# Tuning a nanobody against a plant cupin domain

The target, an (S)-ureidoglycine aminohydrolase cupin domain-containing protein from flowering plants: MASSSSSGAGGAIAVERRPPESRLSELRVRSWPKWAGGTGRMPVKYDSRQTCYIVKGRAAVGSPELGVIELVPGDLVVFPKGTRCTWDISVHIDMYYAFDPST

The starting binder, a 124-residue nanobody: QVQLQESGGGLVQAGDSLRLSCAASGRTSDDGAYGWFRQAPGKEREFVAGIYWSGGFTHYADFVKGRFTISRDNVKNTVYLQMNSLKPEDTAVYYCAAREYFIVGFRPSSADYWGQGTQVTVSS

Modelled complex:
Amino acid sequence: MASSSSSGAGGAIAVERRPPESRLSELRVRSWPKWAGGTGRMPVKYDSRQTCYIVKGRAAVGSPELGVIELVPGDLVVFPKGTRCTWDISVHIDMYYAFDPST
Amino acid sequence: QVQLQESGGGLVQAGDSLRLSCAASGRTSDDGAYGWFRQAPGKEREFVAGIYWSGGFTHYADFVKGRFTISRDNVKNTVYLQMNSLKPEDTAVYYCAAREYFIVGFRPSSADYWGQGTQVTVSS
Repeated sequence: MASSSSSGAGGAIAVERRPPESRLSELRVRSWPKWAGGTGRMPVKYDSRQTCYIVKGRAAVGSPELGVIELVPGDLVVFPKGTRCTWDISVHIDMYYAFDPST
Repeated sequence: QVQLQESGGGLVQAGDSLRLSCAASGRTSDDGAYGWFRQAPGKEREFVAGIYWSGGFTHYADFVKGRFTISRDNVKNTVYLQMNSLKPEDTAVYYCAAREYFIVGFRPSSADYWGQGTQVTVSS
């Protein structure tokens, strides 16, 4: 039912822990653009829905409204359009990411 | 409003280095980000490097492979791109861009402000 979320319901970051490889292949995750980031803390605003798959590293993502979500290798995470959060990267992150082209 | 002006482009040989500058007049919010993009003839504009202004956090496109470094000078309100080990494939117009907030995956459609571009040509 999460697929029916409205644009006004931002801030509901969804995490799927260690999805099976069949799901990653179905989404074609490993053909997505790569992103790498060292340690650091930065606010982020999502103008489009973005899906990320964490390959290496560790970060905490959150806001006062959302609490804190820890991201580790094997996490598939979705940031809804309009999400405002802070990334706090504690161990260098390598990940794949994709924007939703329709949003 | 922010206005961006690139400089430092030119014609160089493969293996050479160049440093591009992007002078900003005006300012983004403290949470803003700057980036370099490039556009080769017949291709779409693509991300090269980005920097979170306040914290100095940097990130790079995969093709950079450690050859380019983005940096900033808070006093001069200027962003730099140091390009080393240049290849003919790096030939493009390089654009400075800015946005009000940092984002993972800085794309051309995410930019709030653009410079006019500076040509870099790398001969073999």

The site lies mostly on the target's strands, taking in Trp35, the stretch from Gly40 to Tyr46, Gln50, Trp87, Met95 and Phe99, with Asp47 and Ser48 in a loop. Numbering is sequential along each chain and follows no antibody scheme.

All structures and binding outcomes here are predictions, with no measured affinities behind them. Each trial edits the incumbent, the best binder so far, and is compared with it.

## Trial 1: Tyr52Arg

Q: The binder's Tyr52, in CDR2, rests on the target's Met42 and Pro43. Is the Tyr52Arg variant predicted to bind less well than the incumbent?

A: Yes, less well, so Tyr52 stays. The variant has no reliable modelled placement. A long, charged side chain may suit this nonpolar patch poorly.

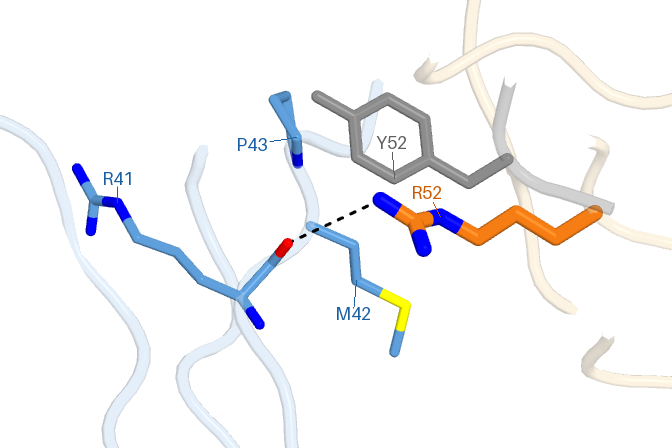
Tyr52Arg beside the target's Arg41, Met42 and Pro43, with the old side chain in gray, the new in orange and target residues in blue. Only one of the repeated predictions is pictured each time, with dashes for its possible hydrogen bonds; the text goes by what most predictions agree on, which may be fewer bonds.

## Trial 2: Val104Phe

Q: In CDR3, Val104 touches the target's Trp35, Gln50 and Met95, and its backbone hydrogen-bonds to Gln50. Does the modelled Val104Phe variant still hold on as well?

A: Yes, and even better, making it the incumbent. The ring keeps Trp35, Met95 and the backbone bond while reaching the target's Val44 and Trp87. The binder's Ile103 also gains the target's Tyr46. Phenylalanine probably fills a hydrophobic pocket that valine leaves partly empty.

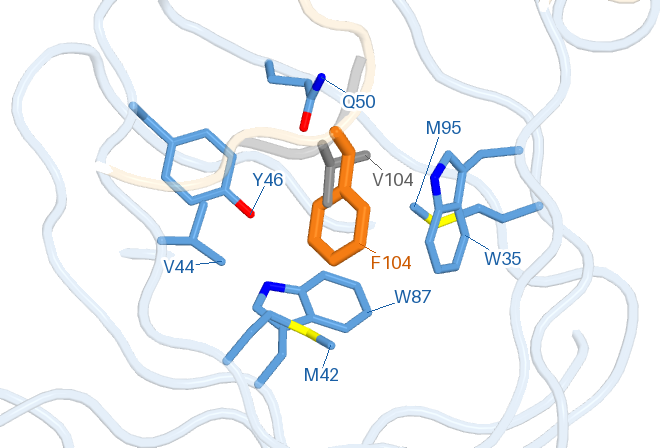
Val104Phe among the target's Trp35, Val44, Gln50, Trp87 and Met95.

## Trial 3: Ser110Arg

Q: Ser110, in CDR3, makes no lasting contact with the target. Is Ser110Arg a predicted improvement?

A: No, it is a step backward and is dropped. Arginine forms a salt bridge with the target's Asp47, hydrogen-bonds to Ser48 and touches Phe99, but the binder's Ile103 loses the target's Tyr46. The new polar contacts may not repay a disturbance to the loop's packing.

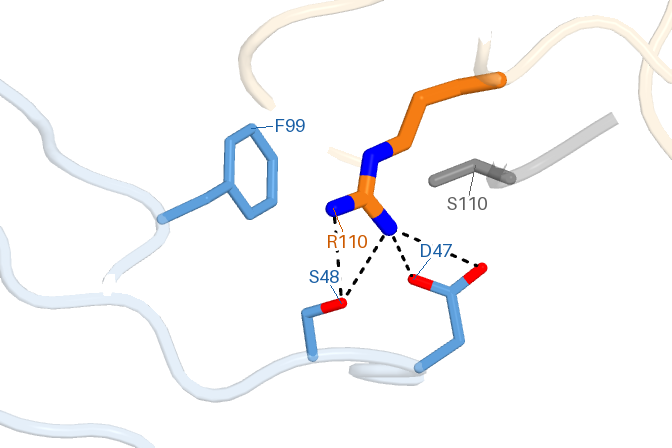
Ser110Arg with the target's Asp47, Ser48 and Phe99.

## Trial 4: Phe57Ile and Phe102Leu

Q: Phe57, in CDR2, covers the target's Trp35, Gly37, Gly38 and Met42, and Phe102, in CDR3, also leans on Met42. Would Phe57Ile with Phe102Leu help or hurt the predicted interaction?

A: Hurt, and badly, so neither is kept. Ile57 only grazes the target's Gly38 and Met42, while Leu102 retains Met42 and bonds backbone to backbone with Lys45. The binder's Phe104 gains the target's Tyr46. Losing both rings plausibly thins the packing, but the blame cannot be divided.

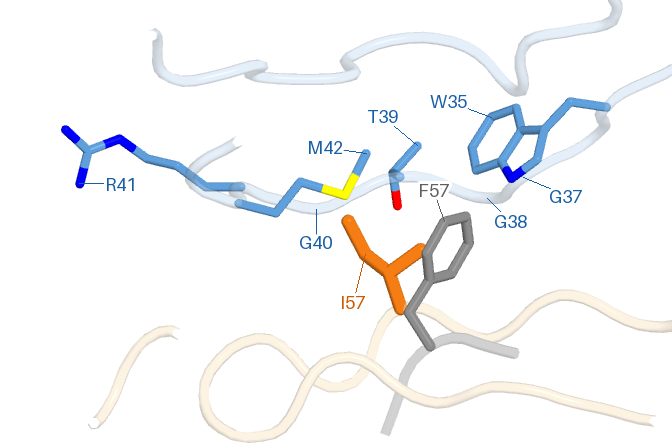
Phe57Ile near the target's Trp35, Gly37, Gly38 and Met42.

## Trial 5: Phe102Ile

Q: Phe102 lies against the target's Met42. Does Phe102Ile impair predicted binding?

A: Yes, severely, and Phe102 remains. No dependable pose emerges. Isoleucine is also hydrophobic, so the ring's shape or reach probably matters here.

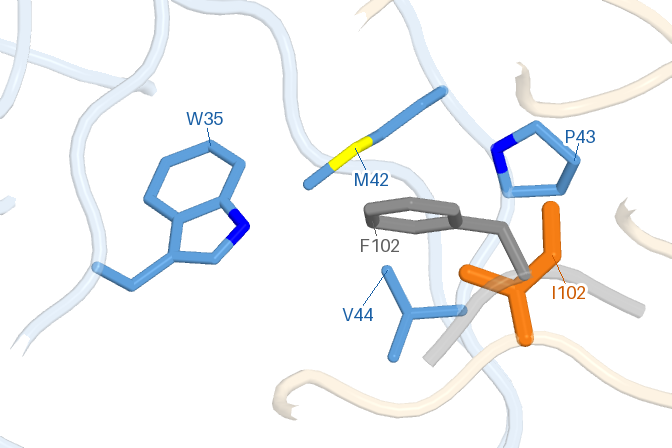
Phe102Ile by the target's Trp35, Met42, Pro43 and Val44.

## Trial 6: Tyr52Ser

Q: Tyr52 now touches the target's Met42. Would the Tyr52Ser variant be expected to bind more weakly or more strongly?

A: More strongly, most likely, and it becomes the incumbent. Serine just brushes Met42, and the binder's Phe57 loses the target's Gly37, so contacts do not explain the gain. Taken with the arginine result, it suggests that a small side chain lets the binder settle more easily.

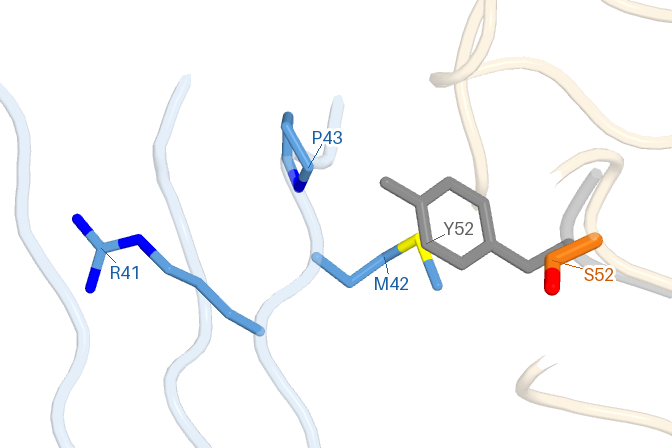
Tyr52Ser beside the target's Arg41, Met42 and Pro43.

## Trial 7: Phe57Ile

Q: Phe57 sits against the target's Trp35, Thr39, Met42 and Ile89. Is the variant with Phe57Ile alone predicted to bind less well?

A: Yes, less well, and it is set aside. Isoleucine keeps Trp35 and Met42 but misses Thr39 and Ile89. In this setting, the ring's longer reach seems useful.

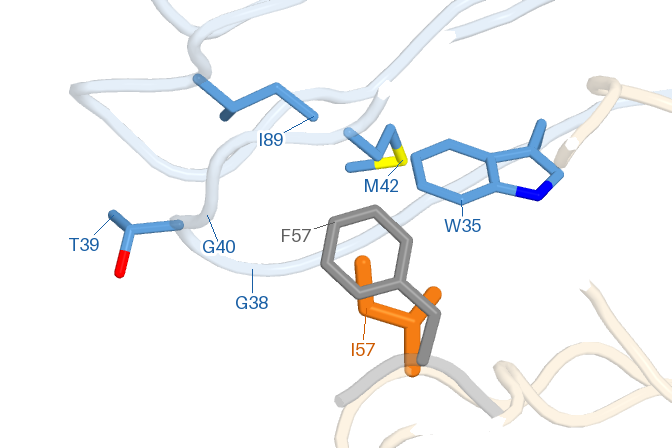
Phe57Ile with the target's Trp35, Thr39, Met42 and Ile89.

## Trial 8: Tyr34Phe and Tyr101Ile

Q: Tyr34, in CDR1, has no persistent target contact. Tyr101, in CDR3, lies along the target's Pro43 and Lys45 and hydrogen-bonds to Arg84. With Tyr34Phe and Tyr101Ile, does the modelled binder hold on as well?

A: Yes, and better still, so both edits carry forward. Phe34 stays off the target. Ile101 gives up the Arg84 bond but spans Pro43, Val44 and Lys45, and the binder's Phe104 also gains Val44. A closer fit along this strand may help, though either edit could be responsible.

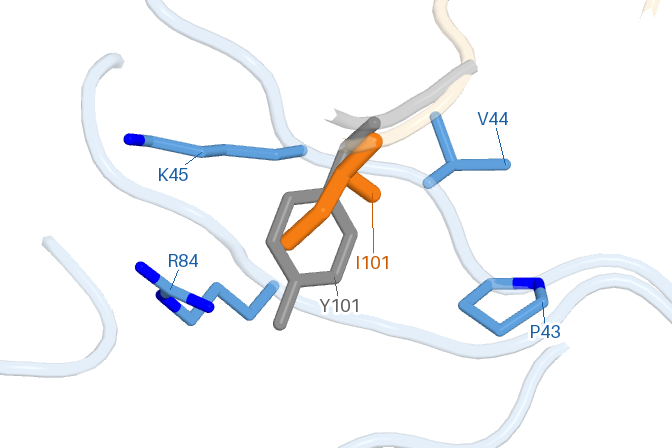
Tyr101Ile along the target's Pro43, Val44, Lys45 and Arg84.

## Trial 9: Phe57Ile

Q: In the present incumbent, Phe57 meets the target's Trp35, Gly40, Met42 and Ile89. Is Phe57Ile a predicted improvement here?

A: No, it is a large step backward, and Phe57 stays. Isoleucine loses Ile89 but adds the target's Thr39 and Arg41. The binder's His59 gains a hydrogen bond to the backbone of the target's Ala36, and Phe104 reaches its Met42. These added contacts leave so large a drop unexplained.

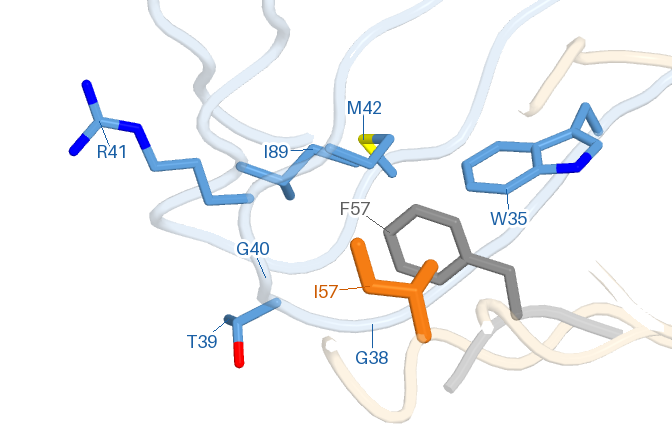
Phe57Ile near the target's Trp35, Thr39, Gly40, Arg41, Met42 and Ile89.

## Trial 10: Asp31Lys and Ile101Val

Q: Asp31, in CDR1, touches the target's Pro43, and Ile101 spans its Pro43 to Lys45. Would Asp31Lys with Ile101Val help or hurt predicted binding?

A: Neither, really, so the incumbent stands. Both replacements touch the same target residues as before. Unless the effects cancel, neither the charge at 31 nor isoleucine's extra carbon at 101 seems to matter much.

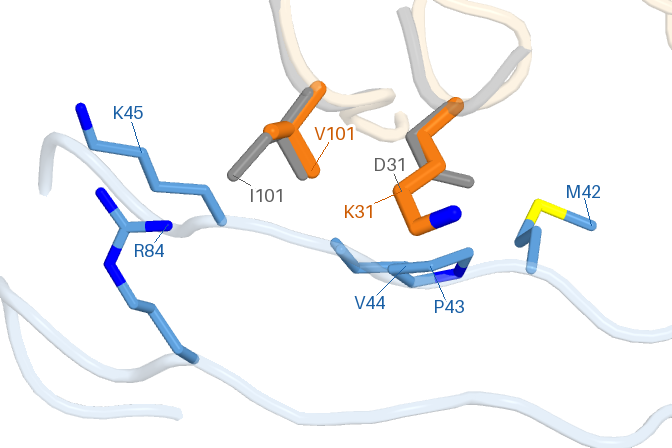
Ile101Val and Asp31Lys near the target's Pro43, Val44 and Lys45.

## Trial 11: Asp31Gly and Arg99His

Q: Asp31 rests on the target's Pro43. The binder's Arg99, in CDR3, forms a salt bridge with the target's Asp47 and a hydrogen bond to the backbone of Lys45. Do Asp31Gly and Arg99His impair predicted binding?

A: Yes, greatly, and both are discarded. The complex cannot be modelled with confidence. Histidine, shorter and mostly uncharged, probably cannot replace arginine's bonds, although glycine at 31 may contribute to the loss.

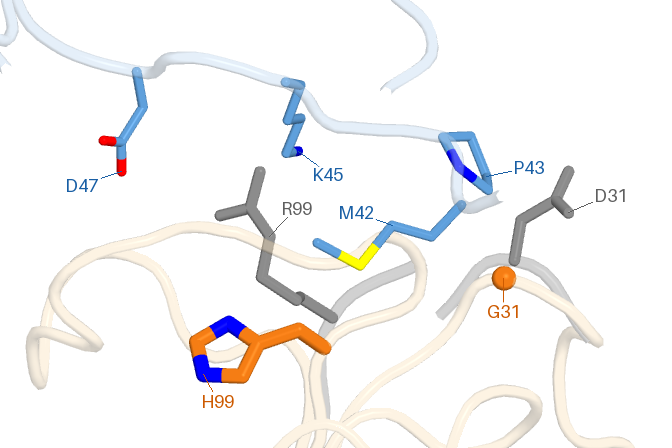
Arg99His and Asp31Gly with the target's Pro43, Lys45 and Asp47.

## Trial 12: Phe57Ile and Ile101Gly

Q: Phe57 contacts the target's Trp35, Gly40, Met42 and Ile89, while Ile101 covers its Pro43 to Lys45. Would Phe57Ile with Ile101Gly make predicted binding weaker or stronger?

A: Stronger, most likely, and this variant takes over as incumbent. Ile57 loses only Ile89, and Gly101 skims Pro43 and Lys45. The neighbouring binder residue, Glu100, now lies against the target's Lys45 and forms salt bridges with it and Arg84.

This variant differs from that of trial 9 only by Gly101, so glycine makes the difference. It probably gives Glu100 the room or backbone freedom to reach its partners.

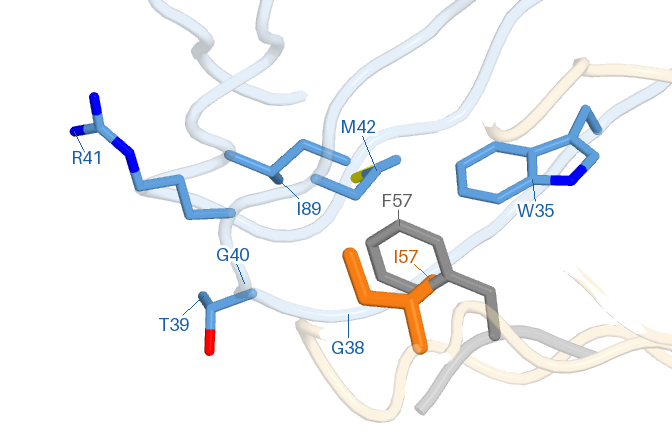
Phe57Ile with the target's Trp35, Gly40, Met42 and Ile89.

## Trial 13: Gly101Tyr

Q: Gly101 has only faint contact with the target's Pro43 and Lys45. Is the Gly101Tyr variant expected to bind less well?

A: Yes, far less well, so glycine stays. Tyrosine touches Lys45 and hydrogen-bonds to the target's Arg84, but the binder's Glu100 loses its packing and salt bridge with Lys45, and Arg99 loses its bond to that residue's backbone. The ring seems to cost its neighbours more than it adds.

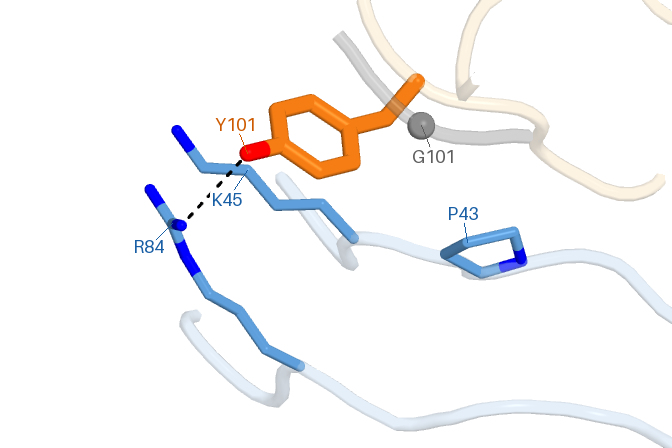
Gly101Tyr by the target's Pro43, Lys45 and Arg84.

## Trial 14: Thr28Ile and Ile103Val

Q: Thr28, in CDR1, has no regular target contact, while Ile103 nestles against the target's Tyr46 and Phe99. With Thr28Ile and Ile103Val, does the modelled binder hold on as well?

A: No, it holds less well, and both are dropped. Ile28 stays clear of the target, and Val103 only brushes its Lys45 and Phe99. The binder's Glu100 stops packing against Lys45, and Ser110 loses a hydrogen bond to the target's Asp47. Valine may be too short, though it is not tested alone.

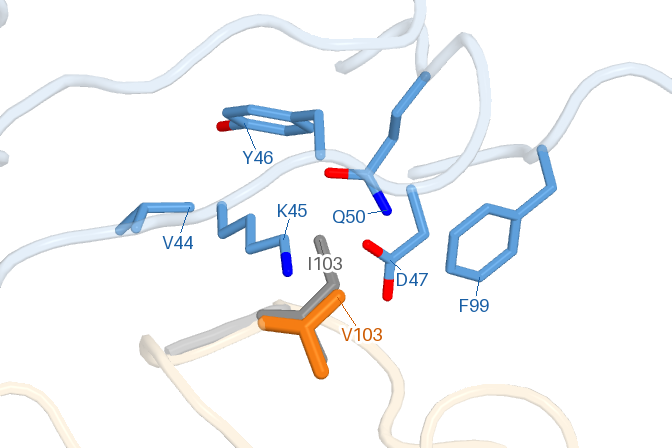
Ile103Val near the target's Lys45, Tyr46 and Phe99.

## Trial 15: Ser54Ile and Gly105Ser

Q: Ser54, in CDR2, grazes the target's Arg41 to Pro43, and Gly105, in CDR3, grazes its Trp35, Tyr97 and Phe99. Is Ser54Ile with Gly105Ser a predicted improvement?

A: No, it is a setback, and neither is kept. Ile54 remains peripheral, while Ser105 presses on the target's Phe99. The binder's Thr58 and His59 gain hydrogen bonds to the target's Trp35 and Tyr97, respectively. However, Phe102 loses the target's Trp35 and Val44, and Ile103 its Phe99. The pair may shift CDR3 out of its seat.

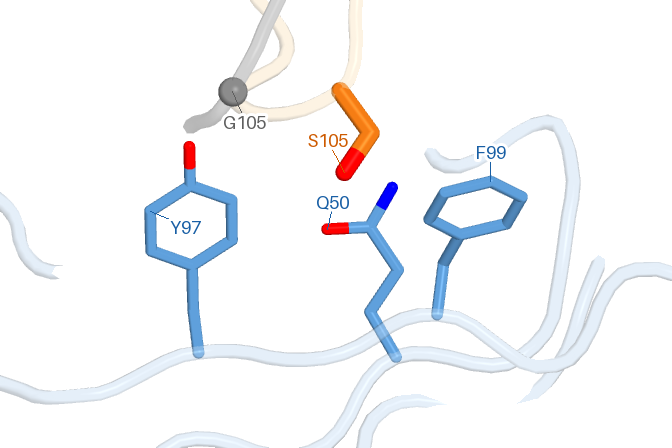
Gly105Ser with the target's Gln50, Tyr97 and Phe99.

## Trial 16: Arg99Asp and Ser110Tyr

Q: The binder's Arg99 engages the target's Asp47 and Lys45 backbone, and Ser110 hydrogen-bonds to Asp47. Would Arg99Asp with Ser110Tyr help or hurt predicted binding?

A: Hurt, heavily, so the incumbent is unchanged. No trustworthy pose is found. Aspartate at 99 would trade a salt bridge for like charges, and tyrosine may add crowding, but their effects cannot be separated.

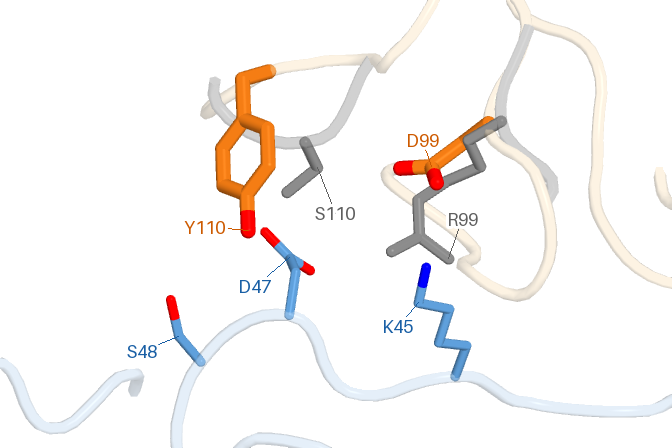
Ser110Tyr and Arg99Asp, laid onto the earlier design's pose, near the target's Lys45, Asp47 and Ser48.

## Trial 17: Phe104Tyr

Q: Phe104 sits among the target's Trp35, Met42, Val44, Trp87 and Met95, its backbone bonded to Gln50. Does Phe104Tyr impair predicted binding?

A: Yes, sharply, and phenylalanine stays. Tyrosine hydrogen-bonds to the target's Tyr46 and touches Tyr97, but leaves Met42, Val44 and Gln50. The binder's Thr58 gains a backbone bond to the target's Trp35, while Ile103 loses its Phe99. Accommodating a hydroxyl in this greasy pocket probably displaces the ring.

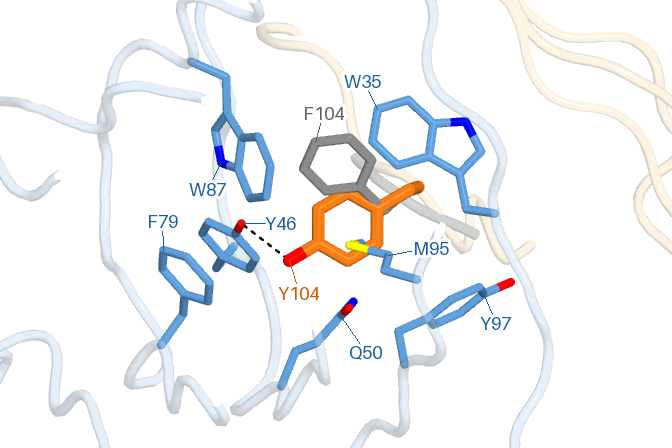
Phe104Tyr among the target's Trp35, Tyr46, Gln50, Trp87, Met95 and Tyr97.

## Trial 18: Ile103Trp

Q: Ile103 lies against the target's Tyr46 and Phe99. Would the Ile103Trp variant be expected to bind more weakly or more strongly?

A: Much more weakly, most likely, so it is discarded. Tryptophan loses both aromatic partners and merely grazes the target's Lys45. It appears too bulky for the space isoleucine fills.

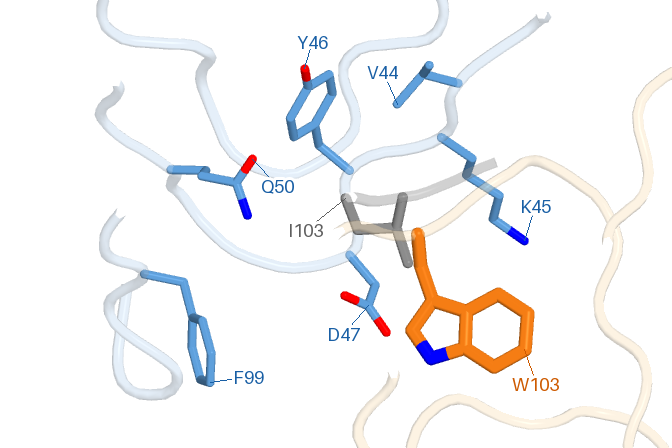
Ile103Trp near the target's Lys45, Tyr46 and Phe99.

## Trial 19: Gly55Ser and Ser110Asp

Q: Gly55, in CDR2, lightly touches the target's Arg41, and Ser110 hydrogen-bonds to its Asp47. Is the variant with Gly55Ser and Ser110Asp predicted to bind less well?

A: No, it binds better in the prediction, and both edits are kept. Ser55 settles against the target's Gly40 and Met42, which may explain the gain. Asp110 sits near the like-charged Asp47, so its contacts suggest no benefit, but neither edit is tested alone.

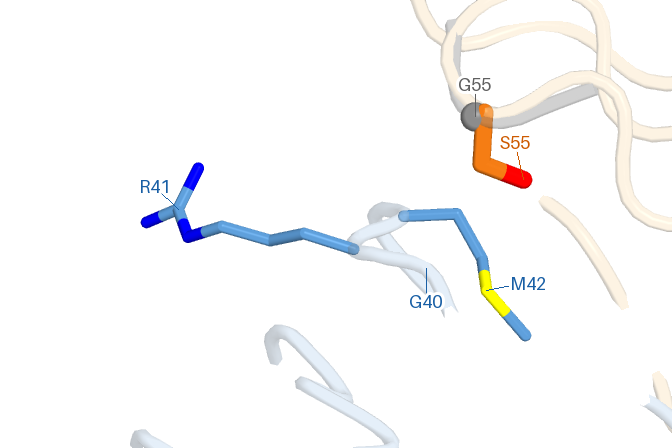
Gly55Ser beside the target's Gly40, Arg41 and Met42.

## The resulting design

The best design carries Tyr34Phe, Tyr52Ser, Gly55Ser, Phe57Ile, Ile101Gly, Val104Phe and Ser110Asp. It has a confidently modelled interface and is predicted to bind far better than the start.

Its sequence: QVQLQESGGGLVQAGDSLRLSCAASGRTSDDGAFGWFRQAPGKEREFVAGISWSSGITHYADFVKGRFTISRDNVKNTVYLQMNSLKPEDTAVYYCAAREGFIFGFRPSDADYWGQGTQVTVSS

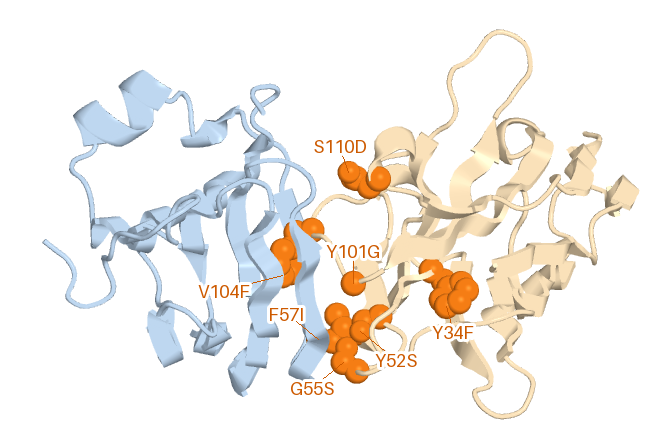
The final complex, with the target in pale blue, the binder in pale orange and side chains that differ from the start as orange spheres.

## What this target wants

The predictions favor a hydrophobic core in CDR3. Phe104 fills the pocket around the target's Trp35, Val44, Trp87 and Met95. Phe102 lies on the target's Met42 and bonds to the backbone of that strand, while the medium-sized Ile103 meets the target's Tyr46 and Phe99.

Beside this core, they favor complementary charges: the binder's Arg99 for the target's Asp47, and its Glu100 for the target's Lys45 and Arg84, with glycine at 101 apparently making room. In CDR2 they favor a small residue at 52 and a hydrophobic one at 57, where isoleucine comes out ahead only in a design with Gly101. Ser55 and Asp110 are supported only as a pair.

The predictions argue against tyrosine at 104 or 101, tryptophan at 103, isoleucine at 102 and arginine at 52 or 110. Replacing Arg99 also looks risky, though it is only tried alongside other edits. Above all, avoid gaining a polar contact at the expense of the neighbouring residues' fit.